The target is PTS sorbitol transporter subunit IIA from Lactobacillaceae.

Target sequence: MELKATVTAIGESAITAEDPLVILFDQDATAALKKVAIIQKFSSLAQMQQVHLTQGDKLLIDDNSYTVEFVGEVVNTNLVTIGHVALIFTPVPNEDRLGNGVYLTPAKKPEFKVGTKIIYQMKAD

Starting binder sequence: MEKITLKELIEGLIILLRSNDPDSEGVIKELEKMKRIHPDTKDGFDKVKKYVEANTKPALLKIKKKLFKVYENQ

In silico complex, binder last:
């Protein structure tokens, strides 16, 4: 199953070249959080509520394909309610994994811009 | 161009904590208190920053530091 979001805004402090982590929120994020986040918008609330990431799923960010290596314990709750997730382009650490973190390979951040497509490709049961 | 207030910073910190650590009720309560008590001054910000740095695991602290930098650099 594929669910599609579009980047509608990028906070002025959302992306730092040396930081392998970016945070996403939906359009209802507070003004302060919007300054540090990439804002994603799904086609509808009903579509956002269908997101359920598990290890082995894929994220397509424009033409870049990423494999989900680990899903933090609160990711699926936050994605379906406030569009919030931390995308982390590093190997899965042995300790101190972020509870709202999705760890992705390859370990290279893609380019994000307004209009970037984010496709959540979830495996069929 | 729009500056964030100390209250707005603390609100963002609470949302990040609540959405990343389900066992954070005590820290959230203290941050809610600090939001009411501390004025929007450097001293108030320094007290909030010091508390958050002492009470946040390294992975989540990296995210909260993004908000500190926004507040500090405006």

Every verdict on binding, like every structure, comes from a computed prediction rather than a measurement.

## Candidate 1

What does L67Y/V70T do in binder helix 4? It is expected to hurt, so the starting design remains the template, the best design so far. Y67 adds target L33 to its neighbours A32 and V36, and T70 stays against target K35, but binder I15 leaves target F25. More polar side chains may suit this largely hydrophobic patch poorly.

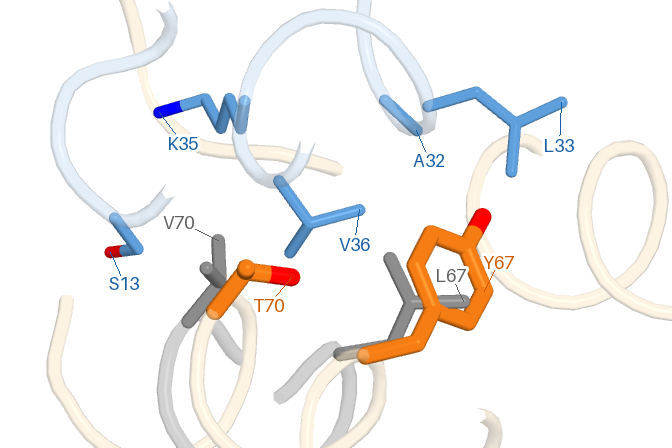
L67Y/V70T is shown with old side chains in gray, new ones in orange, and target residues including A32, L33, K35 and V36 in blue. Only one of the repeated predictions is pictured each time, with dashes for its possible hydrogen bonds; only those that persist from model to model count as bonds in the text.

## Candidate 2

Does M1S matter, at the binder's very tip? It is expected to help, and it joins the template. Methionine has no stable contact there, while serine grazes target E12 and K35. A small polar residue may sit more comfortably beside these charges, though such faint contact explains little.

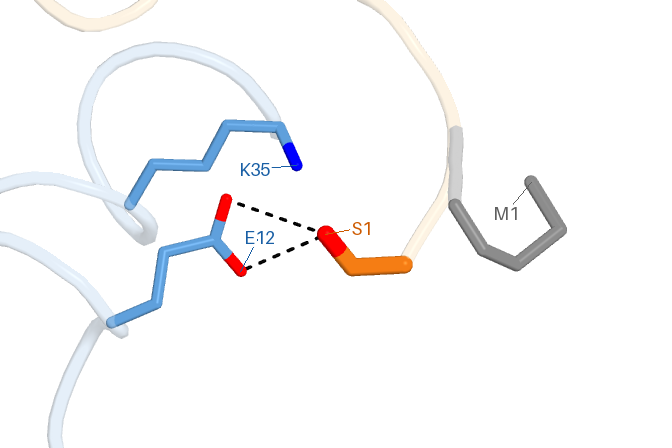
M1S is shown with target E12 and K35.

## Candidate 3

How does E2V/I15V fare? The pair is expected to hurt and is dropped. In the binder's opening loop, V2 keeps the backbone hydrogen bond to target K35. In helix 1, V15 still meets target F25 and L33. The shorter valine may fill that space less well, but neither mutation is tested alone.

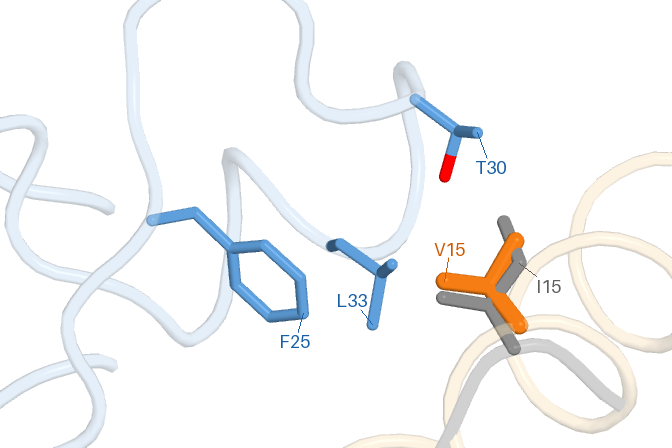
I15V is shown with target F25, T30 and L33.

## Candidate 4

What comes of S19T in binder helix 1? Little change is expected, and the template keeps serine. Threonine preserves the backbone hydrogen bond to target N78, rests against target N78 and H84, and hydrogen-bonds to H84. Binder N20 swaps its hydrogen bond from target N100 to H84. The added contacts bring no clear predicted gain.

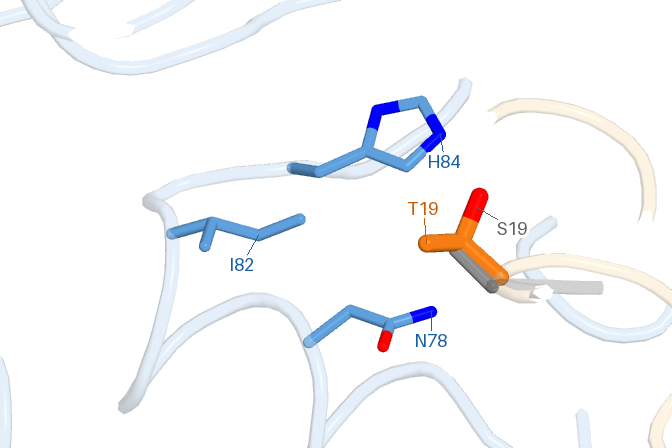
S19T is shown with target N78, I82 and H84.

## Candidate 5

What if A59M lengthens a side chain early in binder helix 4? The effect is expected to be neutral, so alanine stays. Methionine retains the backbone hydrogen bond to target D96 and the contact with target L98, but stops packing against D96. Its extra length finds no new steady partner here.

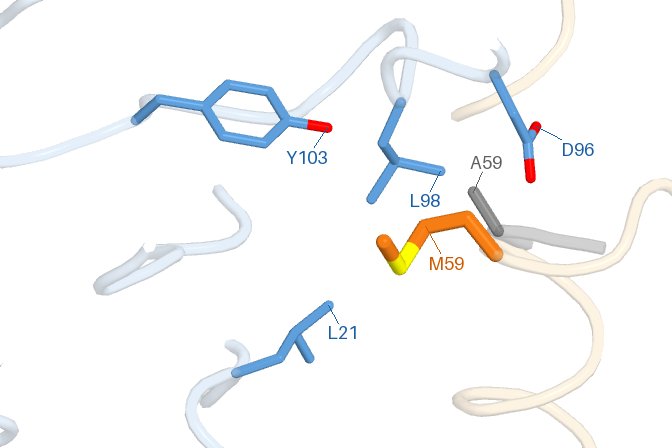
A59M is shown with target L21, D96, L98 and Y103.

## Candidate 6

How does the binder respond to I4A/E8S? This is expected to hurt badly and is discarded. A4 still touches target A32 and K35, and S8 gains a hydrogen bond to the A32 backbone. Farther away, binder N20 and A59 lose their hydrogen bonds to target N100 and D96, respectively. Alanine may be too small to brace the opening loop against the target helix.

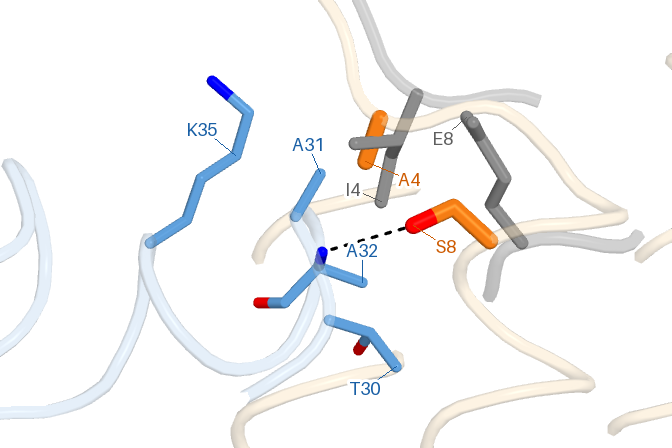
I4A/E8S is shown with target T30, A31, A32 and K35.

## Candidate 7

What follows from G12A/K35Y/A59M/I63M? The combination is expected to help and becomes the template. A12 settles against target L33, which glycine only grazed. M63 adds target A86 to L21, I23 and L98, and M59 now reaches target L21. Binder K62 gains a salt bridge with target D19, while binder Y35, in helix 2, makes no lasting target contact.

Fuller hydrophobic packing is a plausible cause. No single mutation can take the credit, and A59M alone was neutral.

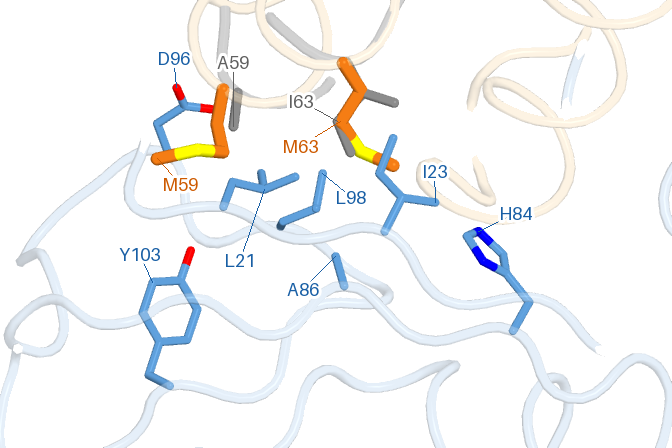
I63M and A59M are shown with target residues including L21, I23, A86 and L98.

## Candidate 8

Does E8F/K57R change the picture? It is expected to hurt, leaving the template as it is. Like the residues they replace, F8 only brushes target A32 and R57 only brushes target D96. Elsewhere, binder N20 loses target L98 and binder M63 loses target A86. The contacts at the mutated sites do not explain the decline.

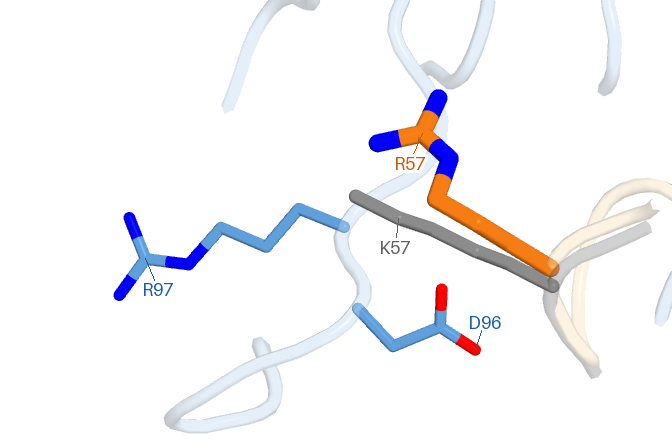
K57R is shown with target D96 and R97.

## Candidate 9

What is the effect of I15M/K66L? These mutations are expected to hurt a great deal, and neither is kept. M15 holds on to target F25 and L33 and adds I82. L66 keeps target V36 but gives up target I23 and the salt bridge with D19. Leucine cannot pair with that acidic side chain, which may account for much of the loss.

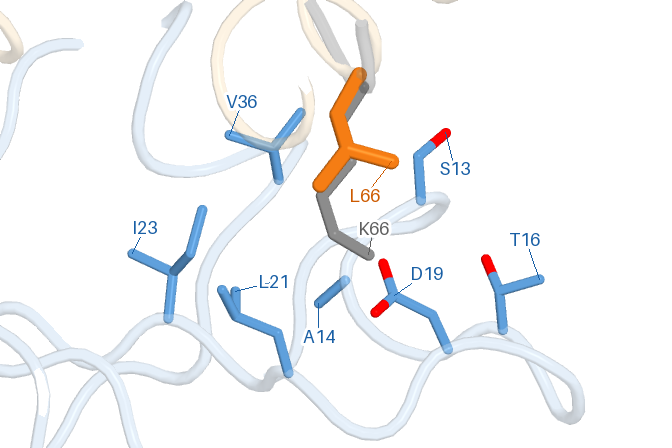
K66L is shown with target residues including D19, I23 and V36.

## Candidate 10

How does S19N compare with the template? It is expected to make no real difference and is not adopted. Asparagine keeps the backbone hydrogen bond to target N78 and also leans on that residue, while binder P22 and M63 lose target V74 and A86, respectively. A bond made through the backbone may explain the tolerance for different small polar residues here.

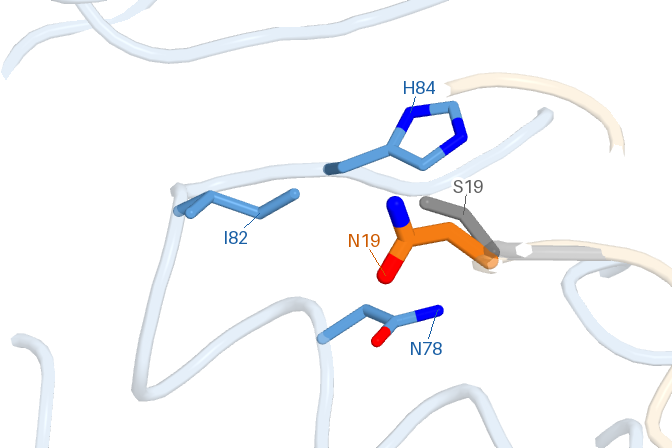
S19N is shown with target N78, I82 and H84.

## Candidate 11

Where does I4F/E8D lead? It is expected to hurt severely and is set aside. F4 meets target A32 and K35 as isoleucine does, and D8 remains marginal. However, binder K62 loses its salt bridge with target D19, and binder L67 leaves target A32. An aromatic ring at position 4 might shift how helix 4 sits, though a role for D8 cannot be excluded.

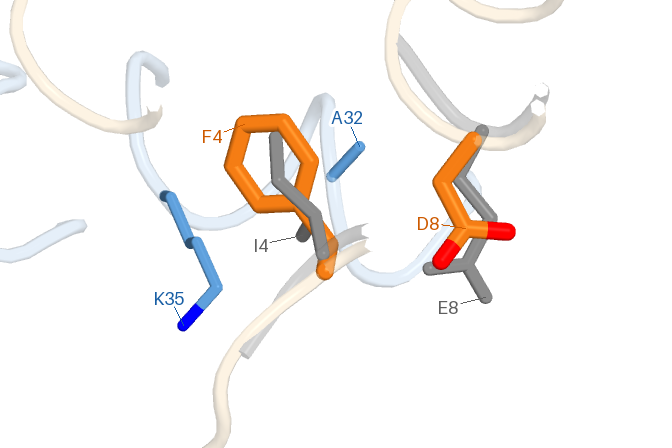
I4F/E8D is shown with target A32 and K35.

## Candidate 12

What happens with N20H/P58R? The pair is expected to hurt greatly, so the template stands. H20 lies against target H84, L98 and N100 but lacks asparagine's hydrogen bond to H84. R58 forms a salt bridge with target D96, yet binder M59 loses its backbone bond to D96 and binder L60 leaves target L98. The new charge pair apparently cannot make up for these losses.

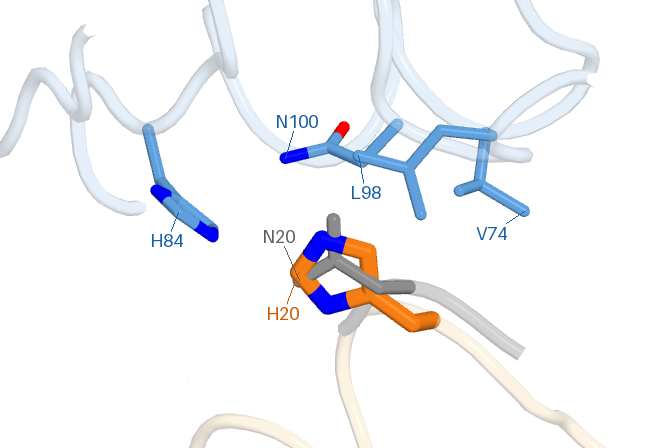
N20H is shown with target V74, H84, L98 and N100.

## Candidate 13

How does A12M/S19N play out in binder helix 1? It is expected to hurt sharply and is dropped. M12 reaches target A32 as well as L33, and N19 touches target N78 and H84. Binder I15, N20 and P22 lose target F25, L98 and V74, respectively. Since S19N alone is neutral on this template, suspicion falls on methionine, which may wedge the helix away from the target.

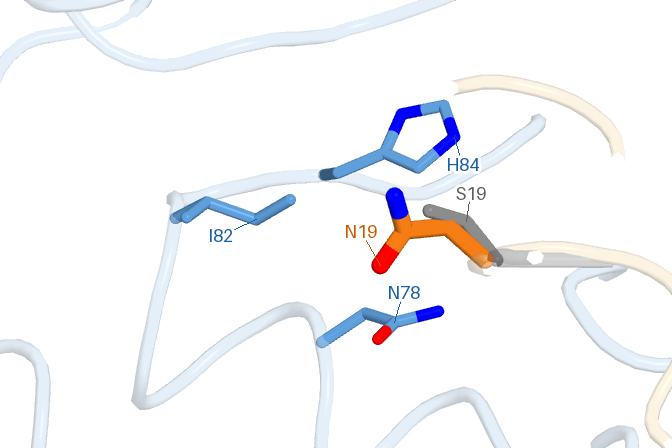
S19N is shown beside target N78, I82 and H84.

## Candidate 14

Does reversing a charge with E2K matter? Predicted binding is essentially unchanged, and glutamate stays. Lysine makes the same backbone hydrogen bond to target K35, suggesting that the main chain matters more than the charge at this loop position.

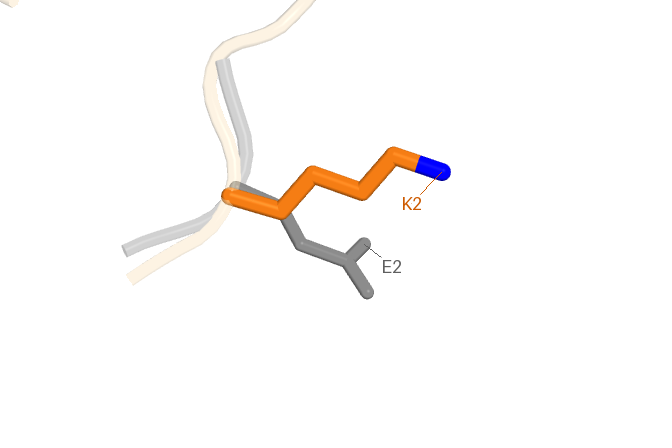
E2K is shown with no target residue near enough to draw.

## Candidate 15

What about A12V/N20K? It is expected to hurt heavily and is not kept. In the template, A12 touches target L33, and N20 hydrogen-bonds to target H84 beside L98 and N100. The mutant cannot be placed reliably on the target, so there are no new contacts to compare. A branched valine or a long, charged lysine could crowd these sites, but that is conjecture.

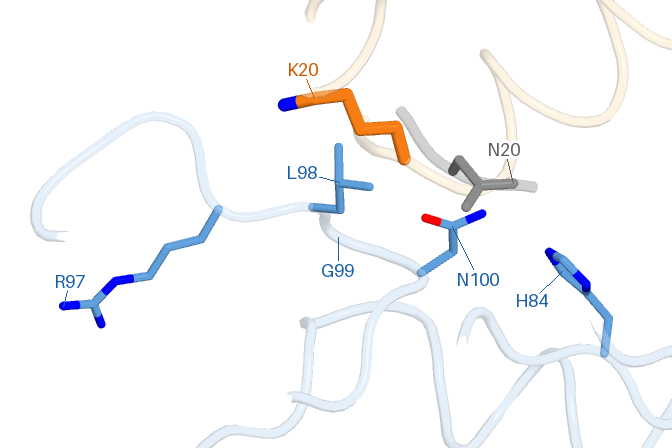
N20K is shown with target H84, R97, L98, G99 and N100.

## Candidate 16

What does S19T/K64L bring? It is expected to help, and both mutations enter the template. T19 keeps serine's backbone bond to target N78 and adds packing against N78 and H84, plus a hydrogen bond to H84. Binder position 64, in helix 4, has no persistent target contact before or after. Binder N20 and M63 both lose target L98, and M63 also loses A86.

S19T alone was neutral on an earlier template, so the gain may depend on L64, perhaps through helix stability, or on the mutations adopted in between.

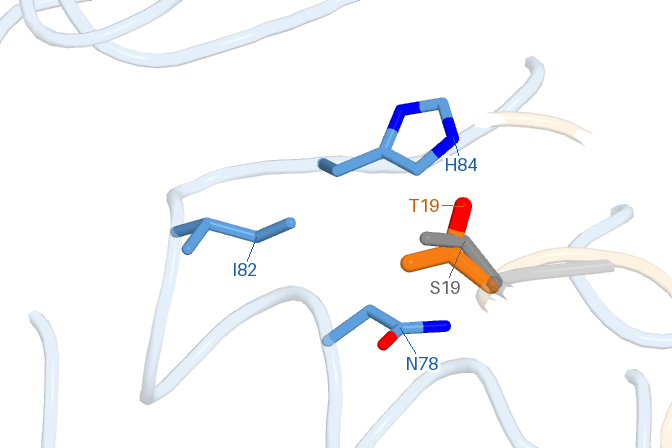
S19T is shown beside target N78, I82 and H84.

## Candidate 17

How does E11R/A12L/N20E/K62V turn out? The set is expected to hurt substantially, and none of it carries forward. E20 hydrogen-bonds to target H84, G99 and N100, L12 adds target A32, and V62 rests on target D19, while R11 loses a faint contact with target T30. Binder I4, however, leaves target A32 and K35, and binder I15 leaves target F25. As with methionine, bulk at position 12 may displace hydrophobic contacts that extra polar bonds cannot replace.

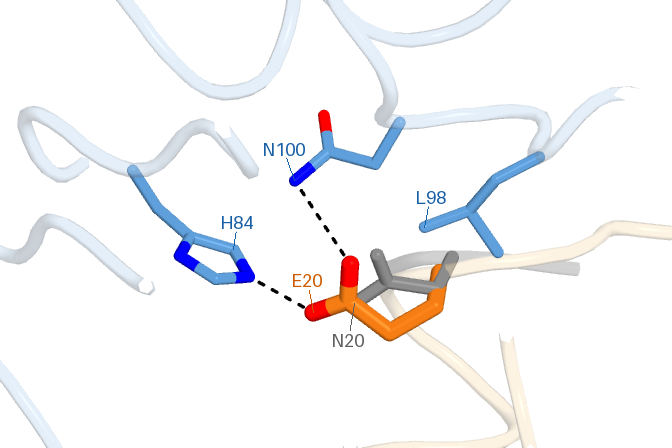
N20E is shown with target H84, L98 and N100.

## Candidate 18

What results from E11Q/N20Y/M63F/L67W? This is expected to hurt badly and is discarded. Q11 stays peripheral, and W67 gains target I23, L33 and a hydrogen bond to the A32 backbone. But Y20 lacks asparagine's hydrogen bonds to target H84 and G99, and F63 loses target L21. Binder T19 also parts from target H84, and binder I15 from target F25. Together, the large rings may keep the helices from seating closely.

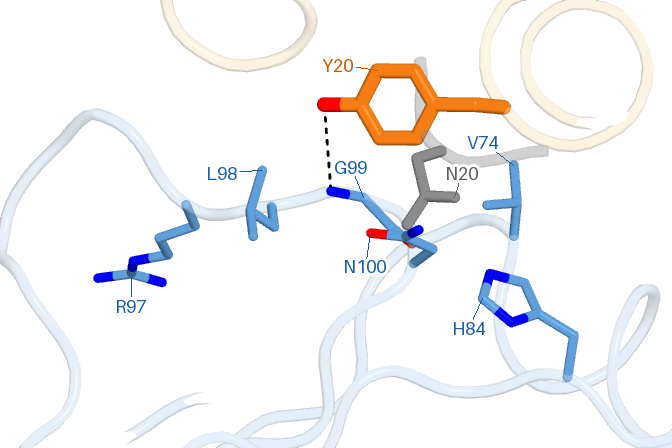
N20Y is shown with target residues including H84, L98, G99 and N100.

## Candidate 19

How does I4Y/K57Y/M63L/K66M fare? It is expected to hurt by a wide margin, so the template is unchanged. Y4 loses target A32, Y57 loses a glancing contact with target D96, and L63 loses target L21. M66 keeps target I23 but gives up V36 and the D19 salt bridge. The losses at positions 4 and 66 are plausible causes, although their effects cannot be separated from the rest.

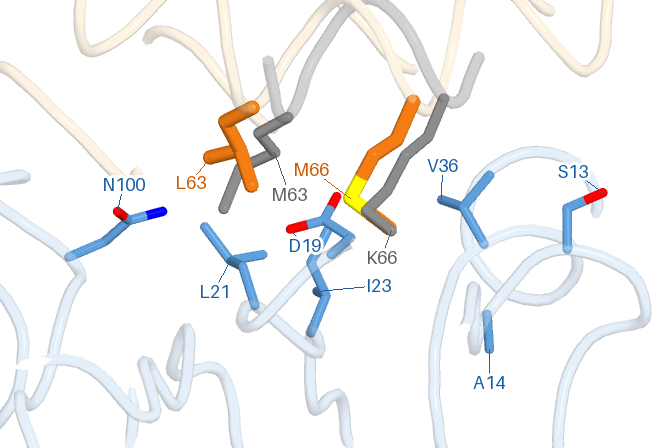
K66M and M63L are shown with target residues including D19, L21, I23 and V36.

## What the predictions favor

The best design is candidate 16, which carries M1S/G12A/S19T/K35Y/A59M/I63M/K64L. It is predicted to bind far better than the starting design, and its interface is modelled with confidence.

Final binder sequence: SEKITLKELIEALIILLRTNDPDSEGVIKELEKMYRIHPDTKDGFDKVKKYVEANTKPMLLKMLKKLFKVYENQ

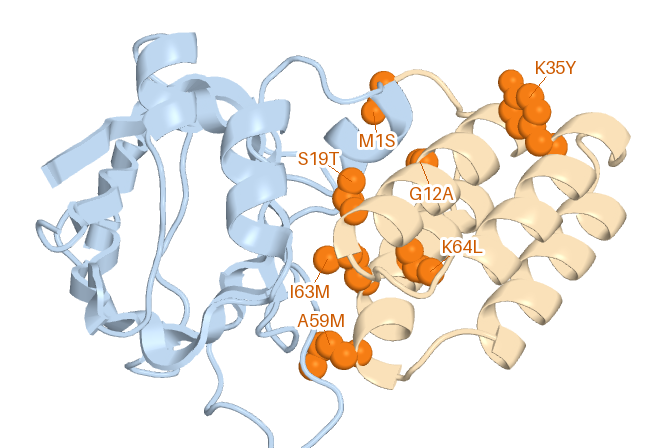
The whole final complex is shown with the target in pale blue, the binder in pale orange, and side chains that differ from the start as orange spheres.

The predictions favor closely fitted aliphatic side chains over the target's hydrophobic surface. Binder I4 covers target A32 and K35, binder I15 and L16 cover target F25 and L33, and a small alanine at position 12 meets L33. In helix 4, M59 and L60 lie against target L98, flexible M63 against target L21 and I23, L67 against target V36, and V70 against target K35.

Around this core, they favor compact polar residues: threonine at 19 for target N78 and H84, asparagine at 20 for target H84, G99 and N100, and serine at 1 for target E12 and K35. Lysine at 66 supplies both a charge for target D19 and packing against I23 and V36. Position 2 bonds through its backbone and tolerates a charge reversal.

The predictions disfavor candidates that replace I4, I15, N20 or K66, enlarge position 12 beyond alanine, or put an aromatic ring at 67. Those mutations all come in combinations, so each warning reflects a recurring pattern rather than an isolated effect. A new contact is a poor guide on its own when established contacts elsewhere disappear with it.